# Fitting a minibinder to a protein-tyrosine-phosphatase

The surface covered by this 66-residue minibinder lies on a protein-tyrosine-phosphatase from Pseudomonadota. It consists of one face of a helix, the loops at either end of it, and a neighbouring strand and loop near the target's N-terminus.

Target sequence: MTNHTINAHPHDFLPLNSQGAGLILTPCPGSKGVEPGTALVQLKAAGADAVITLMPDAEMASNAVSNLADLCSRIGLQWFHLPIEDEHAPEEEFAVAWSALRPAVHQLLDTDKRVVIHCKGGSGRTGLMAAQILVERGWSVDEATAVVKGMRPNALSLGVHQDYLARLPACLPGDSDAV

Starting binder: RLREVLPNIRLGDFERDGRPYKALIFLRTDGTWRLNIPDSDGGPSIEDFPTAEEAERHLEEFIARQ

A model of the two together, with the target as the first chain:
Amino acid sequence: MTNHTINAHPHDFLPLNSQGAGLILTPCPGSKGVEPGTALVQLKAAGADAVITLMPDAEMASNAVSNLADLCSRIGLQWFHLPIEDEHAPEEEFAVAWSALRPAVHQLLDTDKRVVIHCKGGSGRTGLMAAQILVERGWSVDEATAVVKGMRPNALSLGVHQDYLARLPACLPGDSDAV
Amino acid sequence: RLREVLPNIRLGDFERDGRPYKALIFLRTDGTWRLNIPDSDGGPSIEDFPTAEEAERHLEEFIARQ
Repeated sequence: MTNHTINAHPHDFLPLNSQGAGLILTPCPGSKGVEPGTALVQLKAAGADAVITLMPDAEMASNAVSNLADLCSRIGLQWFHLPIEDEHAPEEEFAVAWSALRPAVHQLLDTDKRVVIHCKGGSGRTGLMAAQILVERGWSVDEATAVVKGMRPNALSLGVHQDYLARLPACLPGDSDAV
Repeated sequence: RLREVLPNIRLGDFERDGRPYKALIFLRTDGTWRLNIPDSDGGPSIEDFPTAEEAERHLEEFIARQ
């Protein structure tokens, strides 16, 4: 029996510290020839603790992944749904959802966990979300952009994504509850 | 002007035609080091190296020519 996987779901890892925390940037599970559940198992084996899905419900249905929440639950991955319309900047629905979920996502990263981020292609909206997280963690927009585009060359190519990122407030040091 | 901004991720600043650019060197999951030099004319130049030192030397030579 061979234990080598010929079909592996592609992903890139962006480490955020030397303790294992980071972002896993990847296309939609199922979109690269590996069944969605199998792709999620592979991402968990790569150390994923949680998954952010940026595809709206209709796009998930069109890509036959409406069951991602259930699959993540069965595998033991926490699932966050933060929909962004393809080729759009994040809008009010995203802003409301992210306001509610941002503390949990940053807490995962603060405790050395790995968070998967995906859209359909794993570049445009995925890169934008990754860059936003970096900026919220104290990075300049320029440096966050350079790292994300260096890993995903097609990321941050849309003017609306660049404009959105430029409008983000600077992250203050000590952006946590005072003790 | 190479800076390690994250573990196994380095940025290099350079100018072309008076415009600032940032190149990236990072360790890939297969153990190779990727140098990505952004290029306004023909898309990014991407080259992989077996070591970080080789990628850095290549970038430093590129920057010196600018």

All structures and outcomes here are computed by a structure prediction model, not measured, and real binding may differ. Each trial starts from the running best and is compared with it.

## The second strand and the adjoining loops

Binder Ile9, in the second strand, rests against target Pro15 and Val147. What does I9V do to the predicted strength of the complex?

It strengthens it, and the variant becomes the running best. Valine keeps both contacts, while binder Leu6 gains target Leu14 and binder Pro7 gains target Pro15. Removing one carbon may let the neighbouring residues settle closer to the target.

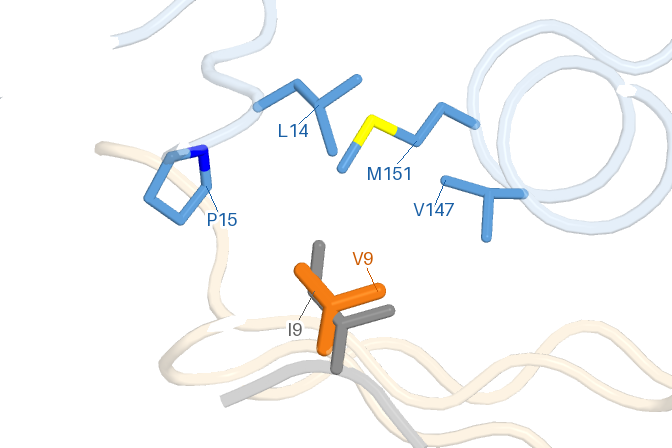
I9V beside target Leu14, Pro15, Val147 and Met151, with the old side chain gray, the new one orange and the target's residues blue. Only one of the repeated predictions is pictured each time, with dashes for its possible hydrogen bonds; the discussion ignores those that don't recur across predictions.

Binder Leu11, on the same strand, lies against Glu143, Ala146 and Val147 of the target helix. What is the expected effect of L11S on binding?

Binding is expected to diminish sharply. The model finds no reliable placement for the binder, so there are no new contacts to read. Serine is short and polar, and probably leaves bare the greasy patch that leucine covers.

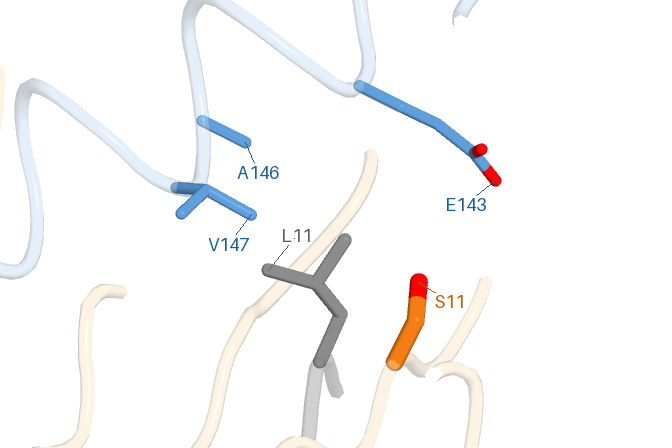
L11S with target Glu143, Ala146 and Val147.

Binder Pro7 sits in a loop touching target Pro15, Asn17 and Ser18, while Leu11 meets the helix. How is predicted binding affected by P7G and L11F together?

Very negatively, and the binder's position becomes uncertain. Glycine could loosen the loop, and a rigid aromatic ring could be too bulky against the helix, but this trial cannot separate the two.

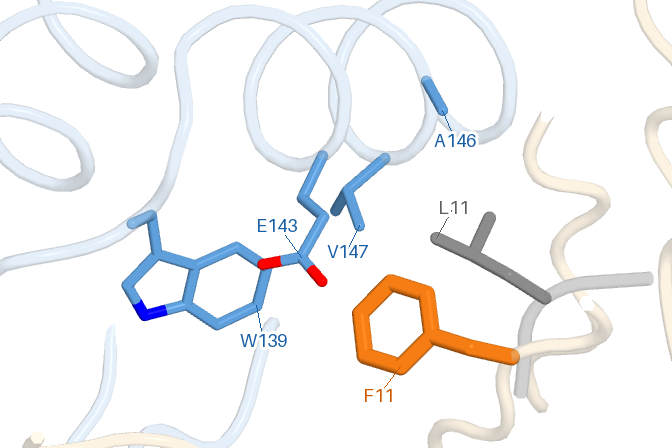
L11F with target Trp139, Glu143, Ala146 and Val147.

Binder Val9 contacts target Pro15 and Val147, and binder Thr29, in a loop, only grazes target His11 and Phe13. Can V9I with T29M be regarded as beneficial for engaging the target?

No, the pair is predicted to be strongly detrimental. Met29 makes fuller contact with His11 and Phe13, and Ile9 adds target Leu14. However, binder Leu6 loses Leu14 and binder Leu11 loses Ala146, so gains at the replaced positions come with losses elsewhere. Undoing I9V plausibly contributes, though the methionine's share is unknown.

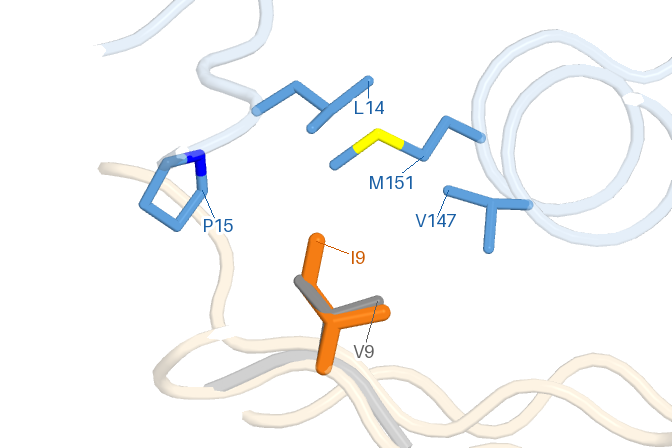
V9I with target Leu14, Pro15, Val147 and Met151.

Binder Pro7 nestles against target Pro15, Asn17 and Ser18. What is the expected binding outcome of P7R on its own?

Probably much diminished binding. The complex can no longer be modelled with confidence. Proline restrains the backbone and offers a compact nonpolar ring, and a long, flexible, charged arginine likely serves neither purpose.

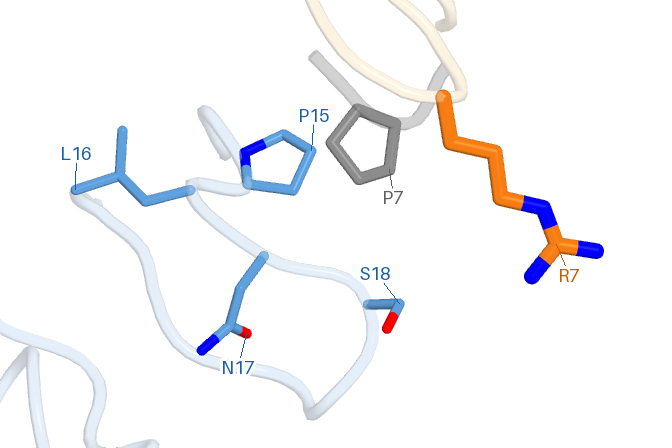
P7R with target Pro15, Leu16, Asn17 and Ser18.

## Polar contacts along the target helix

Binder Asn36, in the fourth strand, touches target Gly150 and forms a hydrogen bond to its backbone. Does the N36D variant show enhanced predicted affinity over the running best?

No, predicted affinity is greatly diminished, and no dependable arrangement of the two proteins emerges. Aspartate has nearly the shape of asparagine, but its side chain ordinarily cannot donate a hydrogen bond. If Asn36 donates to the Gly150 carbonyl, the replacement trades that bond for a negative charge facing an oxygen.

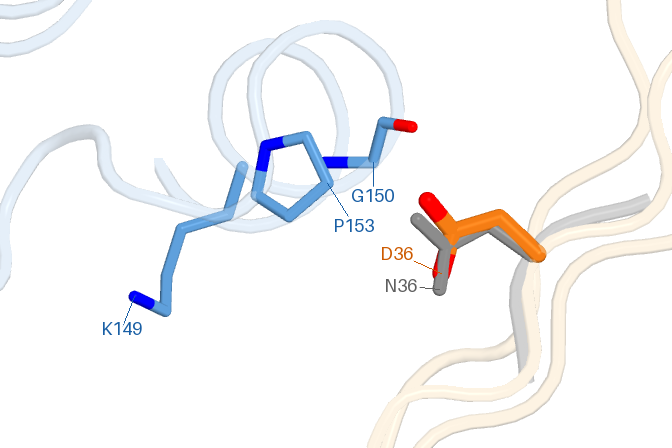
N36D, laid onto the earlier design's pose, with target Lys149, Gly150 and Pro153.

Binder Arg3, in the first strand, forms a salt bridge with target Glu143. What does R3N do to the modelled strength of the complex?

It weakens it greatly, leaving the binding geometry unresolved. Asparagine is polar but short and neutral, so it presumably supplies neither the reach nor the charge that the glutamate needs.

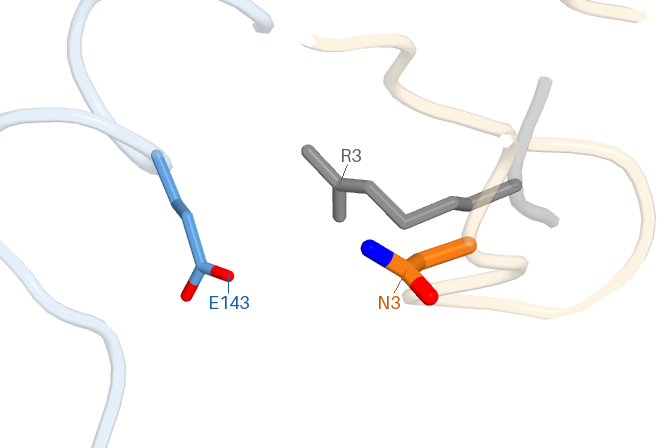
R3N with target Glu143.

## The binder's sheet and its margins

Binder Val9 lies against target Pro15 and Val147, whereas binder Ser45, in the fifth strand, has no lasting contact with the target. What effect on binding is expected from V9G with S45R?

A large reduction is expected. Neither new residue holds a contact with the target. Binder Leu6 gains target Val147 but loses Leu16, and binder Pro44 now meets target Pro153. These shifts suggest an interface rearranging around the gap left by valine, although Arg45 could also play a part.

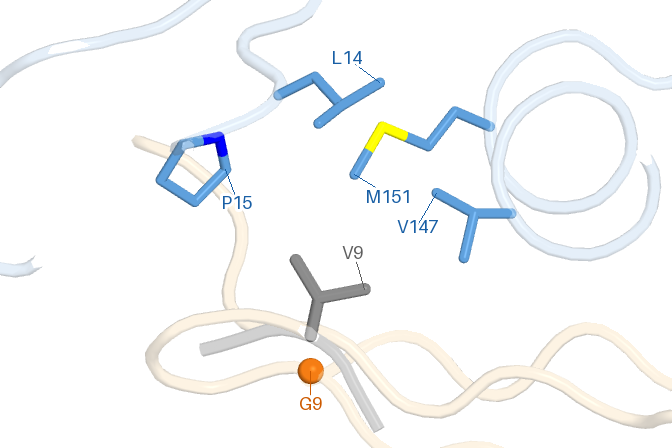
V9G with target Leu14, Pro15, Val147 and Met151.

Binder Leu11 spans target Glu143, Ala146 and Val147. How is predicted binding affected by L11V, which keeps the position hydrophobic?

Negatively, and by a wide margin. Val11 only brushes Glu143 and Val147 and no longer reaches Ala146. A new contact between binder Pro44 and target Pro153 does not compensate. Together with the serine result, this suggests that the site needs leucine's reach as well as its nonpolar character.

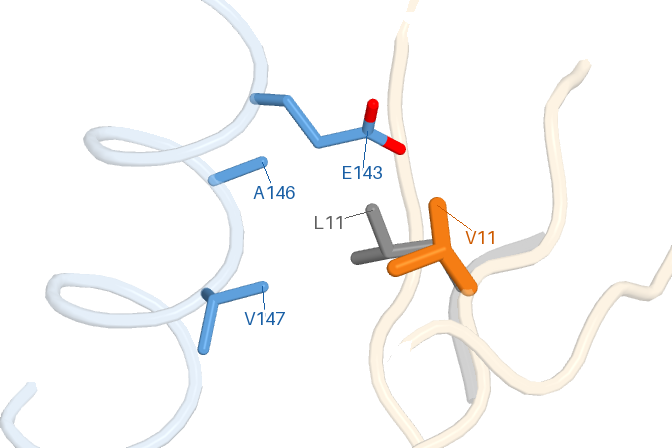
L11V with target Glu143, Ala146 and Val147.

Binder Phe26, in the third strand, leans on target Met151. Can F26R be regarded as beneficial for engaging the target?

No, it is predicted to be highly detrimental, and the model cannot dock the variant convincingly. An aromatic ring is a good partner for methionine's sulfur and methyl group. Arginine likely gives up that fit and brings a charge that is costly to shield from water.

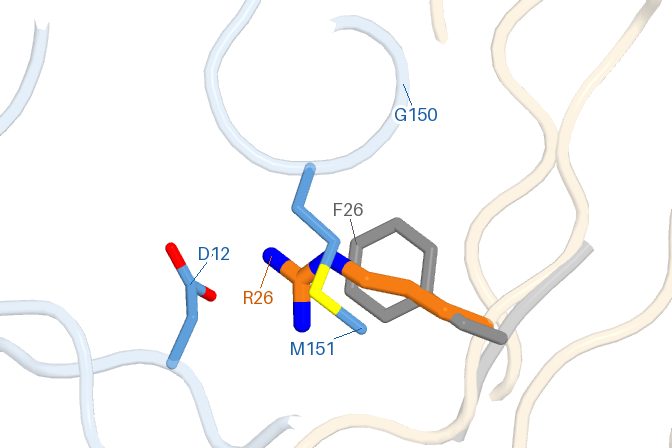
F26R, laid onto the earlier design's pose, with target Asp12, Gly150 and Met151.

Binder Pro44 and Ser45 are in the fifth strand, and neither keeps steady contact with the target in the running best. What is the expected binding outcome of P44S with S45T?

Probably improved binding, and both replacements join I9V in the running best. Ser44 just skims target Pro153, and Thr45 stays out of contact, which explains little. Removing proline restores a backbone NH, and threonine favors strands, so the pair may steady the binder's sheet. Neither can be credited separately.

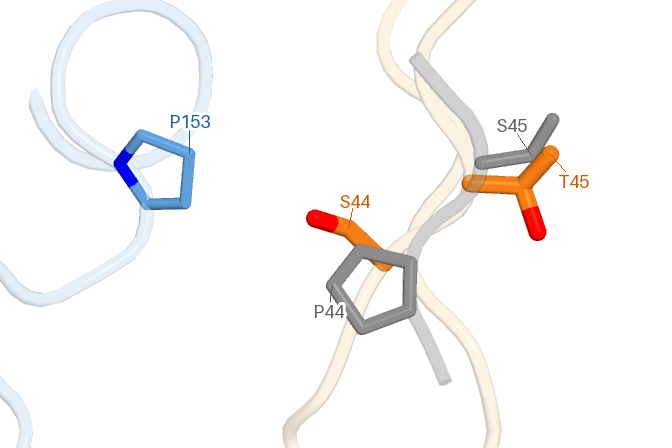
P44S and S45T with target Pro153.

## The first two strands and their connecting loop

Binder Leu2, in the first strand, makes no sustained contact with the target. Does the L2I variant show enhanced predicted affinity over the running best?

Yes, predicted affinity is enhanced, and L2I is carried forward. Ile2 also stays clear of the target, so contacts do not account for the gain. Side chains branched at the beta carbon suit strands, and this one may help brace the segment bearing binder Arg3, Val5 and Leu6.

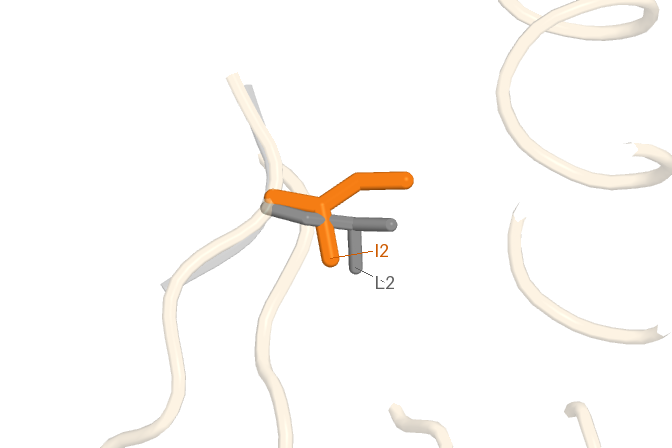
L2I, with no target residue close enough to be drawn.

Next door, binder Arg3 pairs with the charge of target Glu143. What does R3Y do to the predicted strength of the complex?

It weakens it substantially. Tyr3 makes only glancing contact with Glu143, and the salt bridge is gone. Since both a small and a large neutral residue fare poorly, the positive charge is probably what matters.

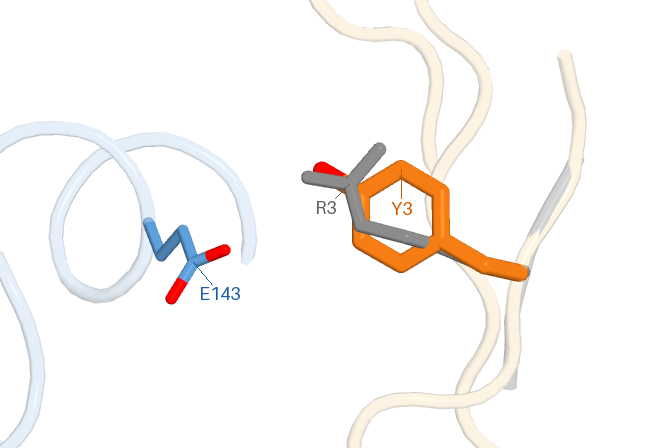
R3Y with target Glu143.

Binder Ile2 is out of contact with the target, and binder Val9 touches target Pro15 and Val147. What is the expected effect of I2L with V9I?

Binding is expected to diminish considerably. Leu2 remains out of contact, while Ile9 keeps Pro15 and Val147 and adds target Leu14. The pair reverses two replacements that each helped alone, so both may contribute. As in the earlier trial with V9I, touching more of the target does not guarantee a better prediction.

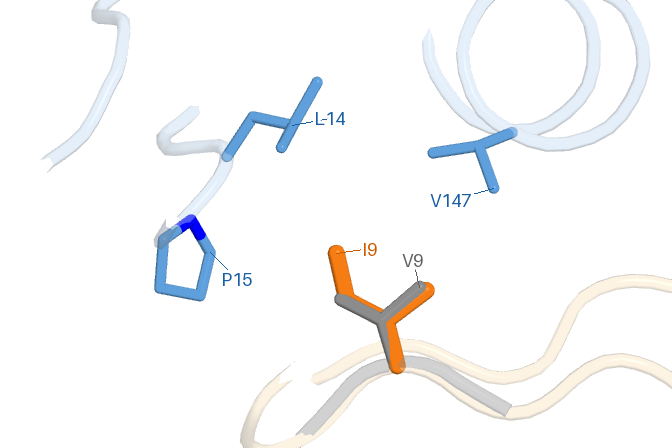
V9I with target Leu14, Pro15 and Val147.

Binder Pro7 sets its ring against target Pro15, Asn17 and Ser18. How is predicted binding affected by P7I?

Very negatively. Ile7 retains Asn17 and Ser18 but loses Pro15. A nonpolar side chain is apparently not enough. The arginine, isoleucine and glycine variants, the last confounded by L11F, are all consistent with a need for proline's ring and the bend it imposes.

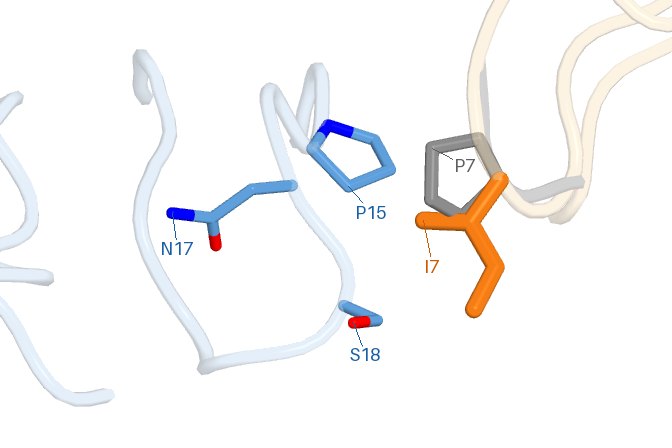
P7I with target Pro15, Asn17 and Ser18.

Binder Val9 bridges target Pro15 and Val147. Can the smaller side chain of V9A be regarded as beneficial for engaging the target?

No, it is predicted to be severely detrimental. Ala9 keeps no consistent contact with the target, just as with Gly9. The space seems to have a preferred size: alanine and glycine fall short, isoleucine may crowd it, and valine fits.

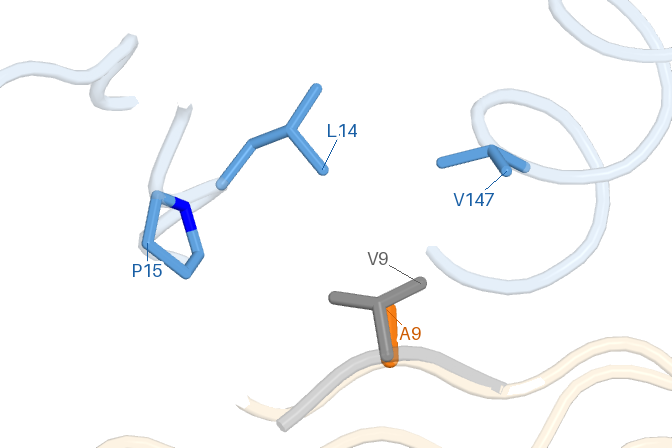
V9A with target Leu14, Pro15 and Val147.

## The assembled interface

The best design overall carries L2I, I9V, P44S and S45T. It is predicted to bind far better than the starting binder, and its interface is modelled with confidence.

Final binder: RIREVLPNVRLGDFERDGRPYKALIFLRTDGTWRLNIPDSDGGSTIEDFPTAEEAERHLEEFIARQ

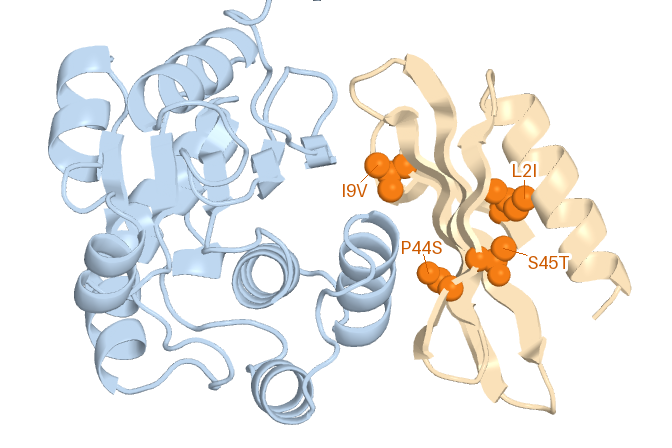
The whole final complex, with the target pale blue, the binder pale orange and the side chains that differ from the start as orange spheres.

The predictions favor a closely fitted nonpolar centre on this target. That means valine at binder position 9 against target Pro15 and Val147, leucine at 11 across Glu143, Ala146 and Val147, and phenylalanine at 26 on Met151. They also favor proline at 7 against the target's Pro15, Asn17 and Ser18. The preferred polar partners are arginine at 3, for its salt bridge to Glu143, and asparagine at 36, for its hydrogen bond to the Gly150 backbone.

Other binder residues complete the modelled interface, though no trial replaces them. Val5 and Leu6 cover target Trp139, with Leu6 also reaching Leu14 and Leu16. Leu24 meets target Val147, Gly150 and Met151, and Lys22 touches Ala146 and forms a salt bridge with Asp142. Outside the main contacts, the predictions favor isoleucine at 2 and the serine and threonine pair at 44 and 45, possibly because they support the sheet.

The predictions argue against shrinking Leu11, making Val9 larger or smaller, replacing Pro7, removing the charge at 3, or introducing arginine at 26 or aspartate at 36. What this surface appears to want is side chains of well-matched size and chemistry, held on a steady sheet.